The target is a DNA repair protein from Sordariomycetes.

Target sequence: MTSTTPLEDAIRAKVMAAFNPQTLEIYNDSHLHSHHKAMQGSTSRETHFRLVITSDVFQSKMQPTRHRMVYALLRDEMAREGGIHALQLKTLTPEEEERQMLKKQKAAEAAEAEAQKTEETLPPQSTT

Starting nanobody binder, numbered sequentially along the chain: EVQLVESGGGLVQAGGSLRLSCVASGITIEDNFMAWYRQPPGNERDWVATIFKGWINYADSVKGRFTVSRDNAKNTLYLQMNSLEPEDTATYYCWDEETDIWGQGTLVTVSS

Folding the sequences together gives this model.
Amino acid sequence: MTSTTPLEDAIRAKVMAAFNPQTLEIYNDSHLHSHHKAMQGSTSRETHFRLVITSDVFQSKMQPTRHRMVYALLRDEMAREGGIHALQLKTLTPEEEERQMLKKQKAAEAAEAEAQKTEETLPPQSTT
Amino acid sequence: EVQLVESGGGLVQAGGSLRLSCVASGITIEDNFMAWYRQPPGNERDWVATIFKGWINYADSVKGRFTVSRDNAKNTLYLQMNSLEPEDTATYYCWDEETDIWGQGTLVTVSS
């Protein structure tokens, strides 16, 4: 099986095995638009990644420690010629992810309820 | 002996800019794993950014507005803060992983 994204595949395999994440999103931001693709001048098409990782392994750990854990896991991919040049991380516990989602949901519900309340409280009055 | 000293804080209007410095003494910070944190009044210390060698990560709330850099000749870590908002009001700290040393902090106040 031949992959056109071997570095992304390696990252996914390692992160899944080591962190057993509830959520894993991998974004390859190395996209070269058509003007770069017309010439094969680059030795790598996978140099800039963003990772969103939600895992219990991050419980009770500060963000820099979580980042260190990912860097240690991916050391070879980061050191390899033509490997990861830029790596952006968002590292969450399941509780933090759930809390963020609940905050967004409550904010959306409050905005909807306020809109309904405004409509209900301004009916035409028959004073004339 | 080992110290981190932050400076550059102050009062600034919303939309303004500040550059914070963290000068290290007693260690060489080149390639060290370091971070910026901030503590809003009455709240817990929040992570702002991490730097390891040339690899930098930012909290979502500051991404695109704040930039971390390091000057090895001056043994100094910087935090350039642009488009400041009142929510950025906090005491800002730098931290070095190798020594587990924190600076004393520098206060940034952003008025509306």
């Amino acid at each position: 099986m031949t992959s056109t994204t071997p570095l992304e595949d390696a990252i996914r395999a390692k992160v899944m095995a080591a962190f057993n994440p509830q959520t894993l999103e991998i974004y390859n931001d190395s996209h070269l638009h058509s003007h770069h693709k017309a010439m094969q001048g680059s030795t790598s098409r996978e140099t800039h990644f963003r990772l969103v990782i939600t895992s219990d392994v991050f419980q009770s750990k500060m963000q820099p420690t979580r980042h260190r854990m990912v860097y240690a896991l991916l050391r070879d991919e980061m050191a390899r010629e033509g490997g990861i040049h830029a790596l952006q991380l968002k590292t969450l516990t399941p509780e933090e992810e759930e809390r963020q989602m609940l905050k967004k949901q409550k904010a959306a519900e409050a905005a909807e309820a306020e809109a309904q309340k405004t409509e209900e409280t301004l009916p035409p009055q028959s004073t004339t | 002996e080992v110290q981190l000293v932050e400076s550059g804080g102050g009062l600034v209007q919303a939309g303004g800019s500040l550059r914070l410095s963290c000068v290290a003494s007693g260690i060489t910070i080149e390639d060290n794993f370091m971070a910026w944190y901030r503590q809003p009044p009455g709240n817990e210390r929040d992570w702002v950014a991490t730097i390891f060698k040339g690899w930098i990560n930012y909290a979502d709330s500051v991404k695109g507005r704040f930039t971390v850099s390091r000057d090895n000749a001056k043994n100094t870590l910087y935090l350039q803060m642009n488009s400041l908002e009142p929510e950025d009001t906090a005491t800002y700290y730098c931290w070095d992983e190798e020594t587990d040393i924190w600076g004393q902090g520098t206060l940034v106040t952003v008025s509306s």

The structures and binding outcomes described here were all computed, and none was measured.

The first candidate put tyrosine in place of the binder's Phe33, and predicted binding was weaker than for the starting design, which remained the reference. The phenylalanine had rested against target Pro64, His67, Arg68 and Tyr71. The added hydroxyl may have been hard to accommodate there, although no reliable pose emerged to show this.

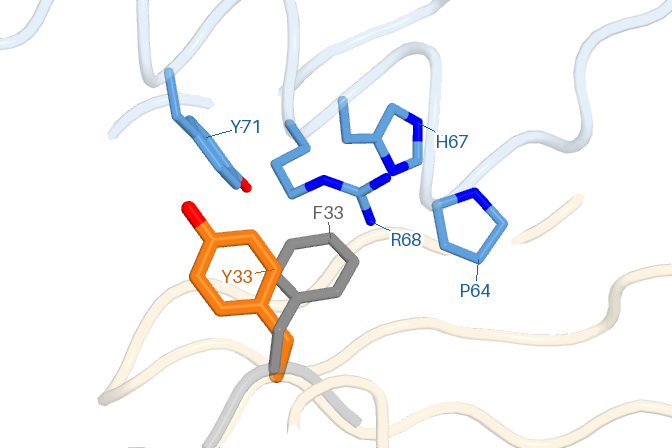
Tyrosine (new, orange) in place of binder Phe33 (old, gray), with target Pro64, His67, Arg68 and Tyr71 in blue. Dashes in these pictures mark polar contacts in a single prediction; the text goes by what most predictions agree on, which may be fewer bonds.

Tyrosine in place of Phe33, proline in place of Phe52 and glutamine in place of Glu97 together made the nanobody's predicted binding much weaker. Phe52 had touched target Tyr71, and Glu97 had formed a salt bridge with target Arg68. Losing that ring and that charge could both have mattered, but the pose was uncertain and the effects could not be separated.

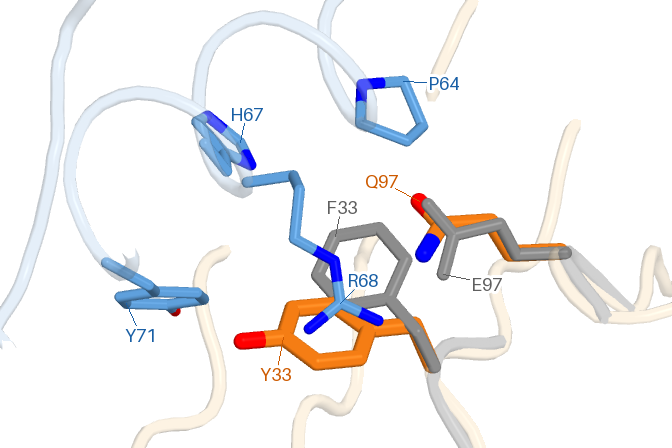
Tyrosine and glutamine in place of binder Phe33 and Glu97, overlaid on the reference pose near target Pro64, His67, Arg68 and Tyr71.

With aspartate in place of the binder's Asn57, predicted binding was far weaker. The asparagine had hydrogen-bonded to target Tyr71 and the backbone of target Leu89. Aspartate is similar in size but is charged and lacks the amide's hydrogen-bond donor, a plausible handicap, though the candidate could not be placed reliably.

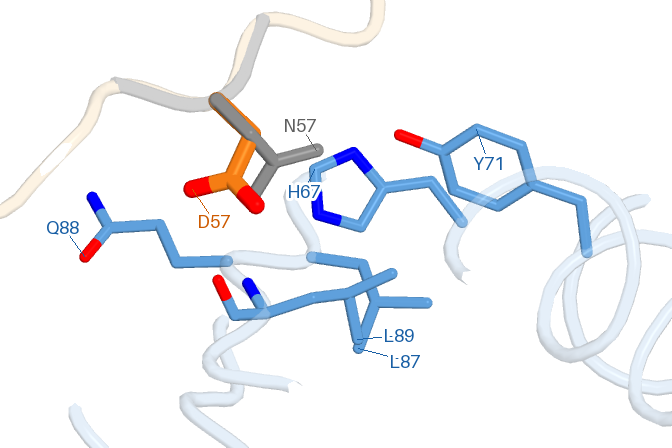
Aspartate in place of binder Asn57, overlaid on the reference pose near target Tyr71, Gln88 and Leu89.

Leucine in place of the binder's Ala35 gave weaker predicted binding. The alanine had only grazed target Pro64. A longer side chain might have closed that gap, but no dependable pose resulted, perhaps because there was too little room for leucine.

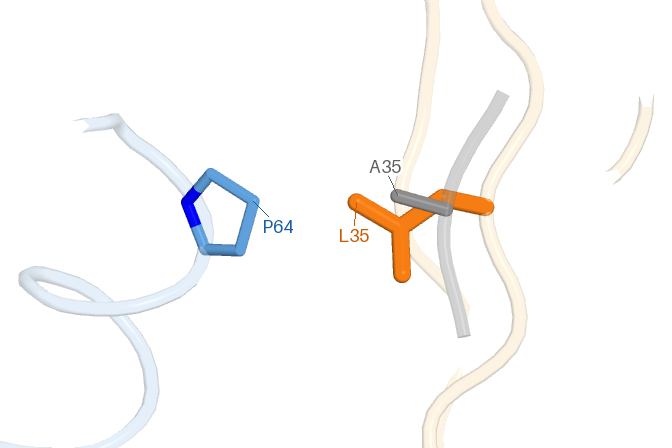
Leucine in place of binder Ala35, beside target Pro64.

With histidine in place of the binder's Asn57, predicted binding was much stronger, and this candidate became the reference. Histidine gave up both hydrogen bonds and the contact with target Gln88, lying instead against target His67 and Leu89. Elsewhere, binder Thr50 and Glu97 reached target Pro64 as binder Phe33 left it, and binder Trp95 met target Met62. The rearranged packing may have outweighed the lost hydrogen bonds.

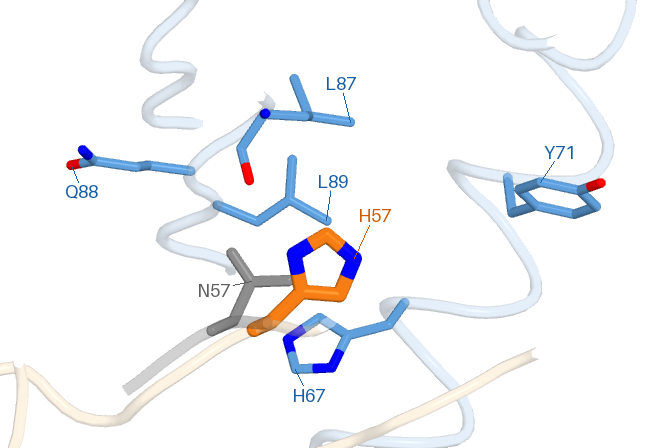
Histidine in place of binder Asn57, with target His67, Tyr71, Gln88 and Leu89.

The next candidate carried phenylalanine in place of Trp55, valine in place of Trp95 and glutamine in place of Glu97, and its predicted binding was far weaker. Trp55 had covered target Tyr71, Met78 and Ile84 through Leu87, while Trp95 had lain against target Met62 and Pro64. Shrinking both while neutralizing the partner of target Arg68 possibly removed too much at once; the pose was unresolved.

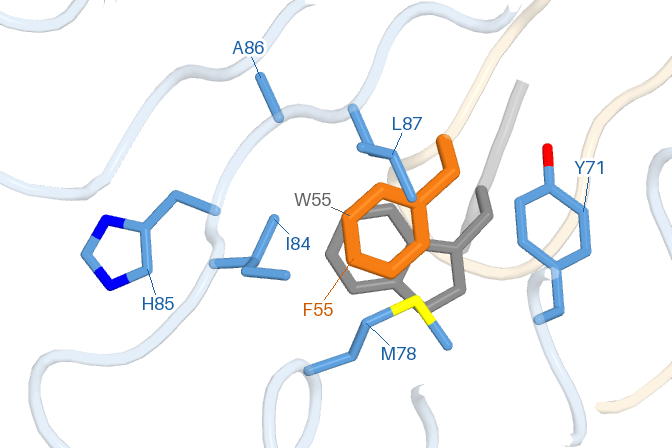
Phenylalanine in place of binder Trp55, with target Tyr71, Met78 and Ile84 through Leu87.

Leucine in place of the binder's Phe33 left predicted binding about the same, and the edit was not kept. Leucine still touched target Arg68 and Tyr71 and traded His67 for Pro64, suggesting that an aromatic ring was dispensable here. Binder Phe52 gained contact with target Arg68, while binder Glu97 lost its contact with target Pro64 and its hydrogen bond to target Thr65.

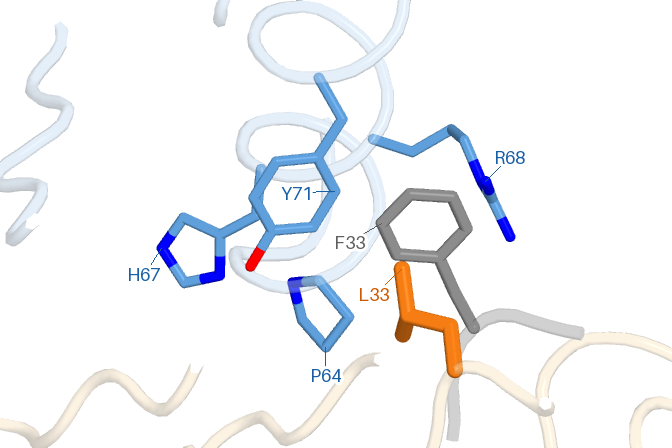
Leucine in place of binder Phe33, with target Pro64, His67, Arg68 and Tyr71.

A candidate with arginine in place of Lys53, phenylalanine in place of Trp55 and asparagine in place of His57 showed essentially unchanged predicted binding, so the reference stood. Arginine merely brushed target Met78, phenylalanine reached the same target residues as tryptophan, and asparagine recovered its two hydrogen bonds. Binder Trp95, however, lost target Met62 and Pro64, so gains and losses may have cancelled.

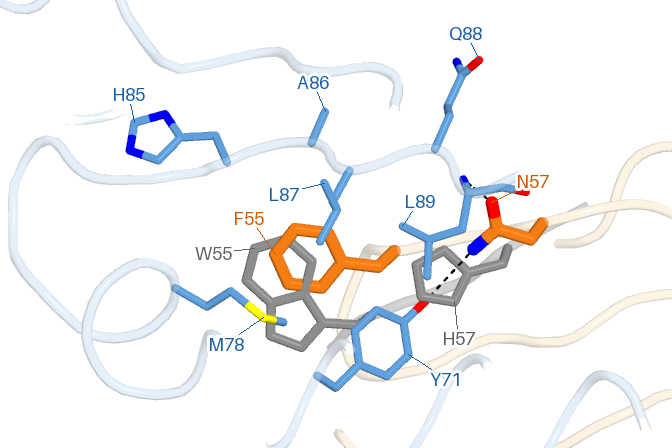
Phenylalanine and asparagine in place of binder Trp55 and His57, with target Tyr71, Met78 and His85 through Leu89.

Histidine in place of Thr50, tryptophan in place of Ile56 and glutamine in place of Glu97 made the nanobody's predicted binding much weaker. Thr50 had hydrogen-bonded to target His67 and Glu97 had paired with target Arg68, whereas Ile56 had made no lasting contact. Disturbing the polar pairs was a possible cause, but no trustworthy pose emerged and no edit was isolated.

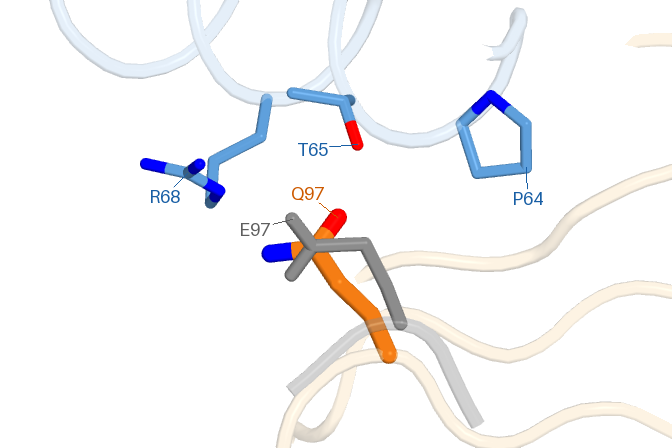
Glutamine in place of binder Glu97, overlaid on the reference pose near target Pro64, Thr65 and Arg68.

When serine stood in place of the binder's Thr50, predicted binding was far weaker. Besides its hydrogen bond, threonine had fitted against target Pro64 and His67. Serine keeps the hydroxyl but lacks the methyl group, which probably filled space or held the hydroxyl in position. The new pose was too uncertain to tell which.

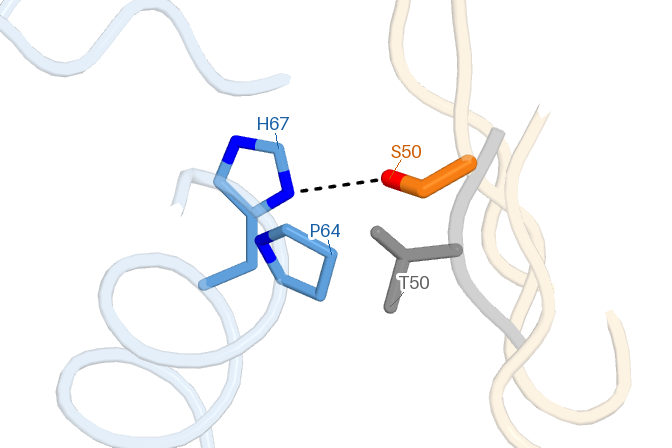
Serine in place of binder Thr50, with target Pro64 and His67.

Another candidate combined leucine in place of Phe52, methionine in place of Trp95 and tyrosine in place of Glu97, with much weaker predicted binding. These edits removed the ring beside target Tyr71, the ring over target Met62 and Pro64, and the charge facing target Arg68. Any of those losses could have contributed, and no clear binding geometry was found.

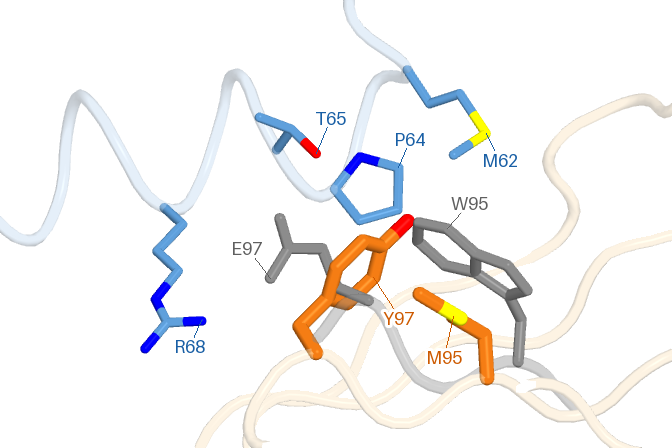
Methionine and tyrosine in place of binder Trp95 and Glu97, with target Met62, Pro64, Thr65 and Arg68.

Tryptophan in place of the binder's Phe52 led to far weaker predicted binding. Either ring leaned on target Tyr71, although binder Glu97 now lost its contact with target Pro64 and its hydrogen bond to target Thr65. The same losses had accompanied leucine at binder position 33 without a penalty, so the contacts did not explain this result.

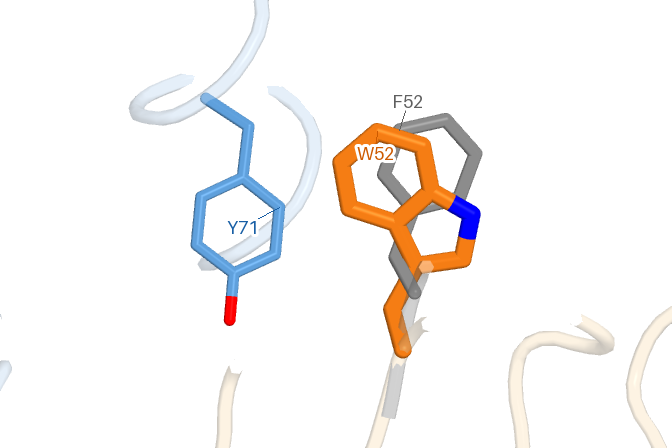
Tryptophan in place of binder Phe52, beside target Tyr71.

Leucine in place of Phe33, phenylalanine in place of Trp55 and asparagine in place of His57 made the nanobody's predicted binding much stronger, and all three passed into the new reference. Leu33 sat against target Pro64, Arg68 and Tyr71, Phe55 kept the tryptophan's partners, and Asn57 again hydrogen-bonded to target Tyr71 and the Leu89 backbone. Binder Phe52 gained target Arg68 and Met78, although binder Glu97 and Trp102 lost contacts.

The leucine alone had made little difference, as had the other two edits alongside binder Arg53. The benefit therefore seemed to depend on the combination, perhaps because smaller neighbors let binder Phe52 settle more fully against the target.

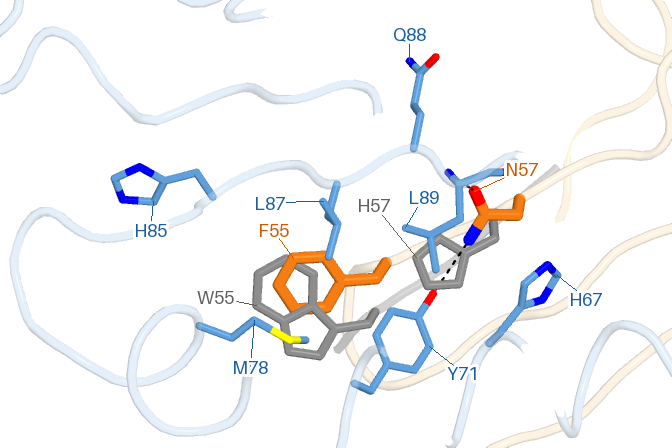
Phenylalanine and asparagine in place of binder Trp55 and His57, with target His67, Tyr71, Met78, Leu87 and Leu89.

With glutamate in place of the binder's Ala35, predicted binding became far weaker. In this reference, the alanine lay directly against target Pro64. Proline's nonpolar ring offers a carboxylate no partner, so both bulk and charge were likely liabilities, though the candidate had no reliable pose.

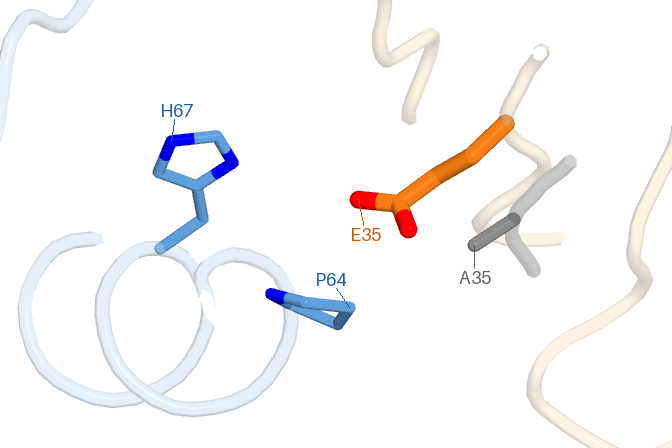
Glutamate in place of binder Ala35, with target Pro64 and His67.

Tyrosine in place of the binder's Asn57 produced much weaker predicted binding. It removed the amide that had bonded to target Tyr71 and the Leu89 backbone, and its own contacts could not be established. Since histidine had done well without those bonds in an earlier setting, tyrosine's greater size was a plausible cause.

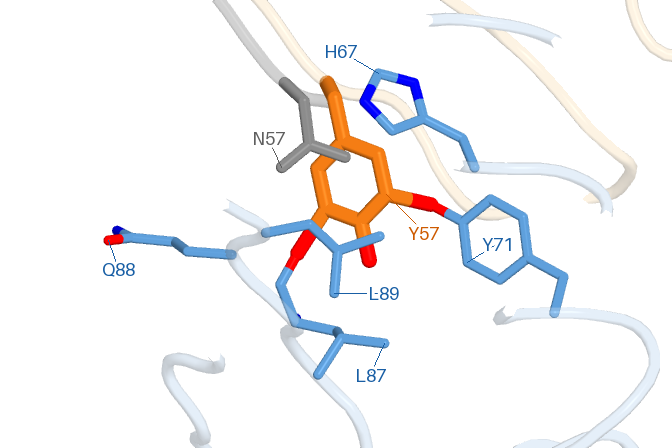
Tyrosine in place of binder Asn57, with target His67, Tyr71 and Leu89.

Tryptophan in place of the binder's Phe52, tried on the current reference, left predicted binding roughly level and was not adopted. Both rings touched target Arg68, Tyr71 and Met78. This edit had been very costly before, which suggested that tolerance for the larger ring depended on the surrounding binder residues.

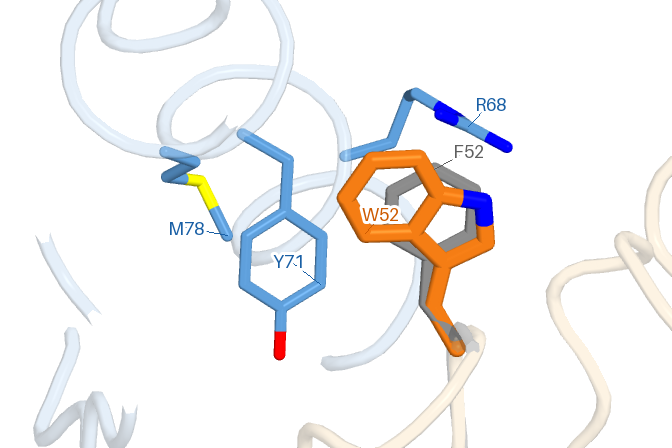
Tryptophan in place of binder Phe52, with target Arg68, Tyr71 and Met78.

For the candidate with valine in place of Phe55, valine in place of Trp95 and arginine in place of Glu97, predicted binding was far weaker. Valines would probably cover less than the rings had around target Met78 and Pro64, and arginine set a positive charge where a negative one had paired with target Arg68. The pose was uncertain, as was each edit's share.

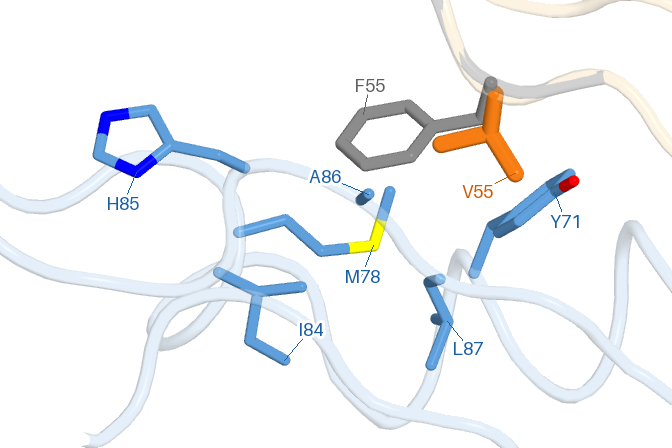
Valine in place of binder Phe55, overlaid on the reference pose near target Tyr71, Met78 and Ile84 through Leu87.

Glycine in place of the binder's Ala35 made predicted binding weaker. Without its methyl group, this position no longer held contact with target Pro64, and a new contact between binder Asn57 and target Gln88 apparently did not compensate. Glycine may also have loosened the backbone.

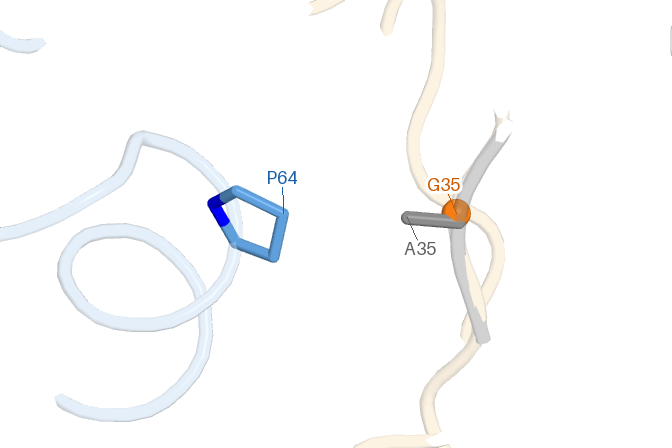
Glycine in place of binder Ala35, beside target Pro64.

With tyrosine in place of the binder's Leu33, predicted binding was much weaker. Tyrosine added contact with target His67 and hydrogen bonds to the target backbone at Pro64 and Arg68. Meanwhile, binder Ala35 lost target Pro64, and binder Phe52 lost target Arg68 and Met78. The longer, more polar side chain seemed to make its own contacts at its neighbors' expense.

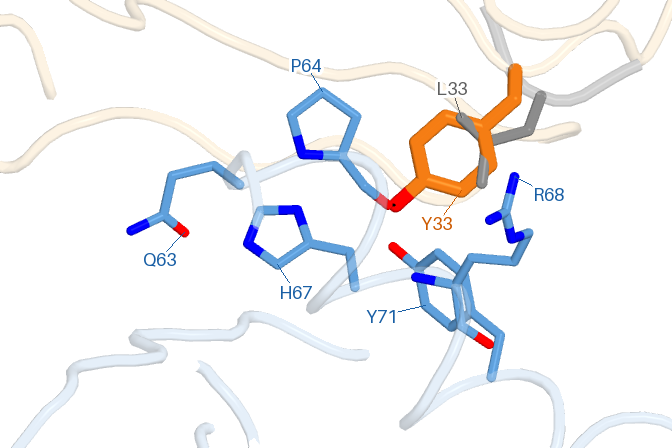
Tyrosine in place of binder Leu33, with target Pro64, His67, Arg68 and Tyr71.

The best design overall carried leucine in place of Phe33 and phenylalanine in place of Trp55, with position 57 back at its original asparagine. Its predicted binding was much stronger than the starting design's, and its interface was modelled with confidence.

Final sequence: EVQLVESGGGLVQAGGSLRLSCVASGITIEDNLMAWYRQPPGNERDWVATIFKGFINYADSVKGRFTVSRDNAKNTLYLQMNSLEPEDTATYYCWDEETDIWGQGTLVTVSS

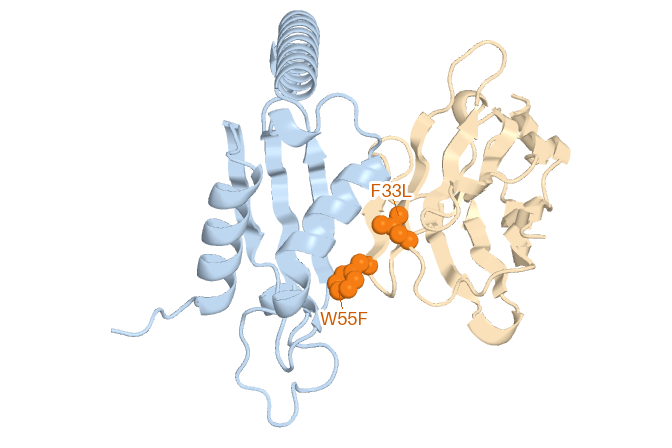
The final complex, with the target pale blue, the binder pale orange, and binder Leu33 and Phe55 as orange spheres.

The predictions favored close nonpolar packing along the target helix bearing Pro64, His67, Arg68 and Tyr71. On the binder, this meant leucine at 33 together with phenylalanine at 55, whose ring extended to target Met78 and Ile84 through Leu87. It also meant alanine at 35 and phenylalanine at 52, where tryptophan was at best neutral. Binder Tyr37, Trp47 and Trp95 surrounded target Pro64, though none was edited alone.

The favored polar contacts joined binder Thr50 to target His67, and binder Asn57 to target Tyr71 and the Leu89 backbone, although histidine did better at 57 in the starting design. Binder Glu97 and Asp60 made salt bridges with target Arg68 and Lys90, respectively. Every candidate that replaced Glu97 had much weaker predicted binding, but all carried other edits, and Asp60 went untested.

The predictions disfavored tyrosine at binder position 33, glycine, leucine or glutamate at 35, serine at 50, and aspartate or tyrosine at 57. They favored side chains that fitted well together, even over an alternative that made more hydrogen bonds.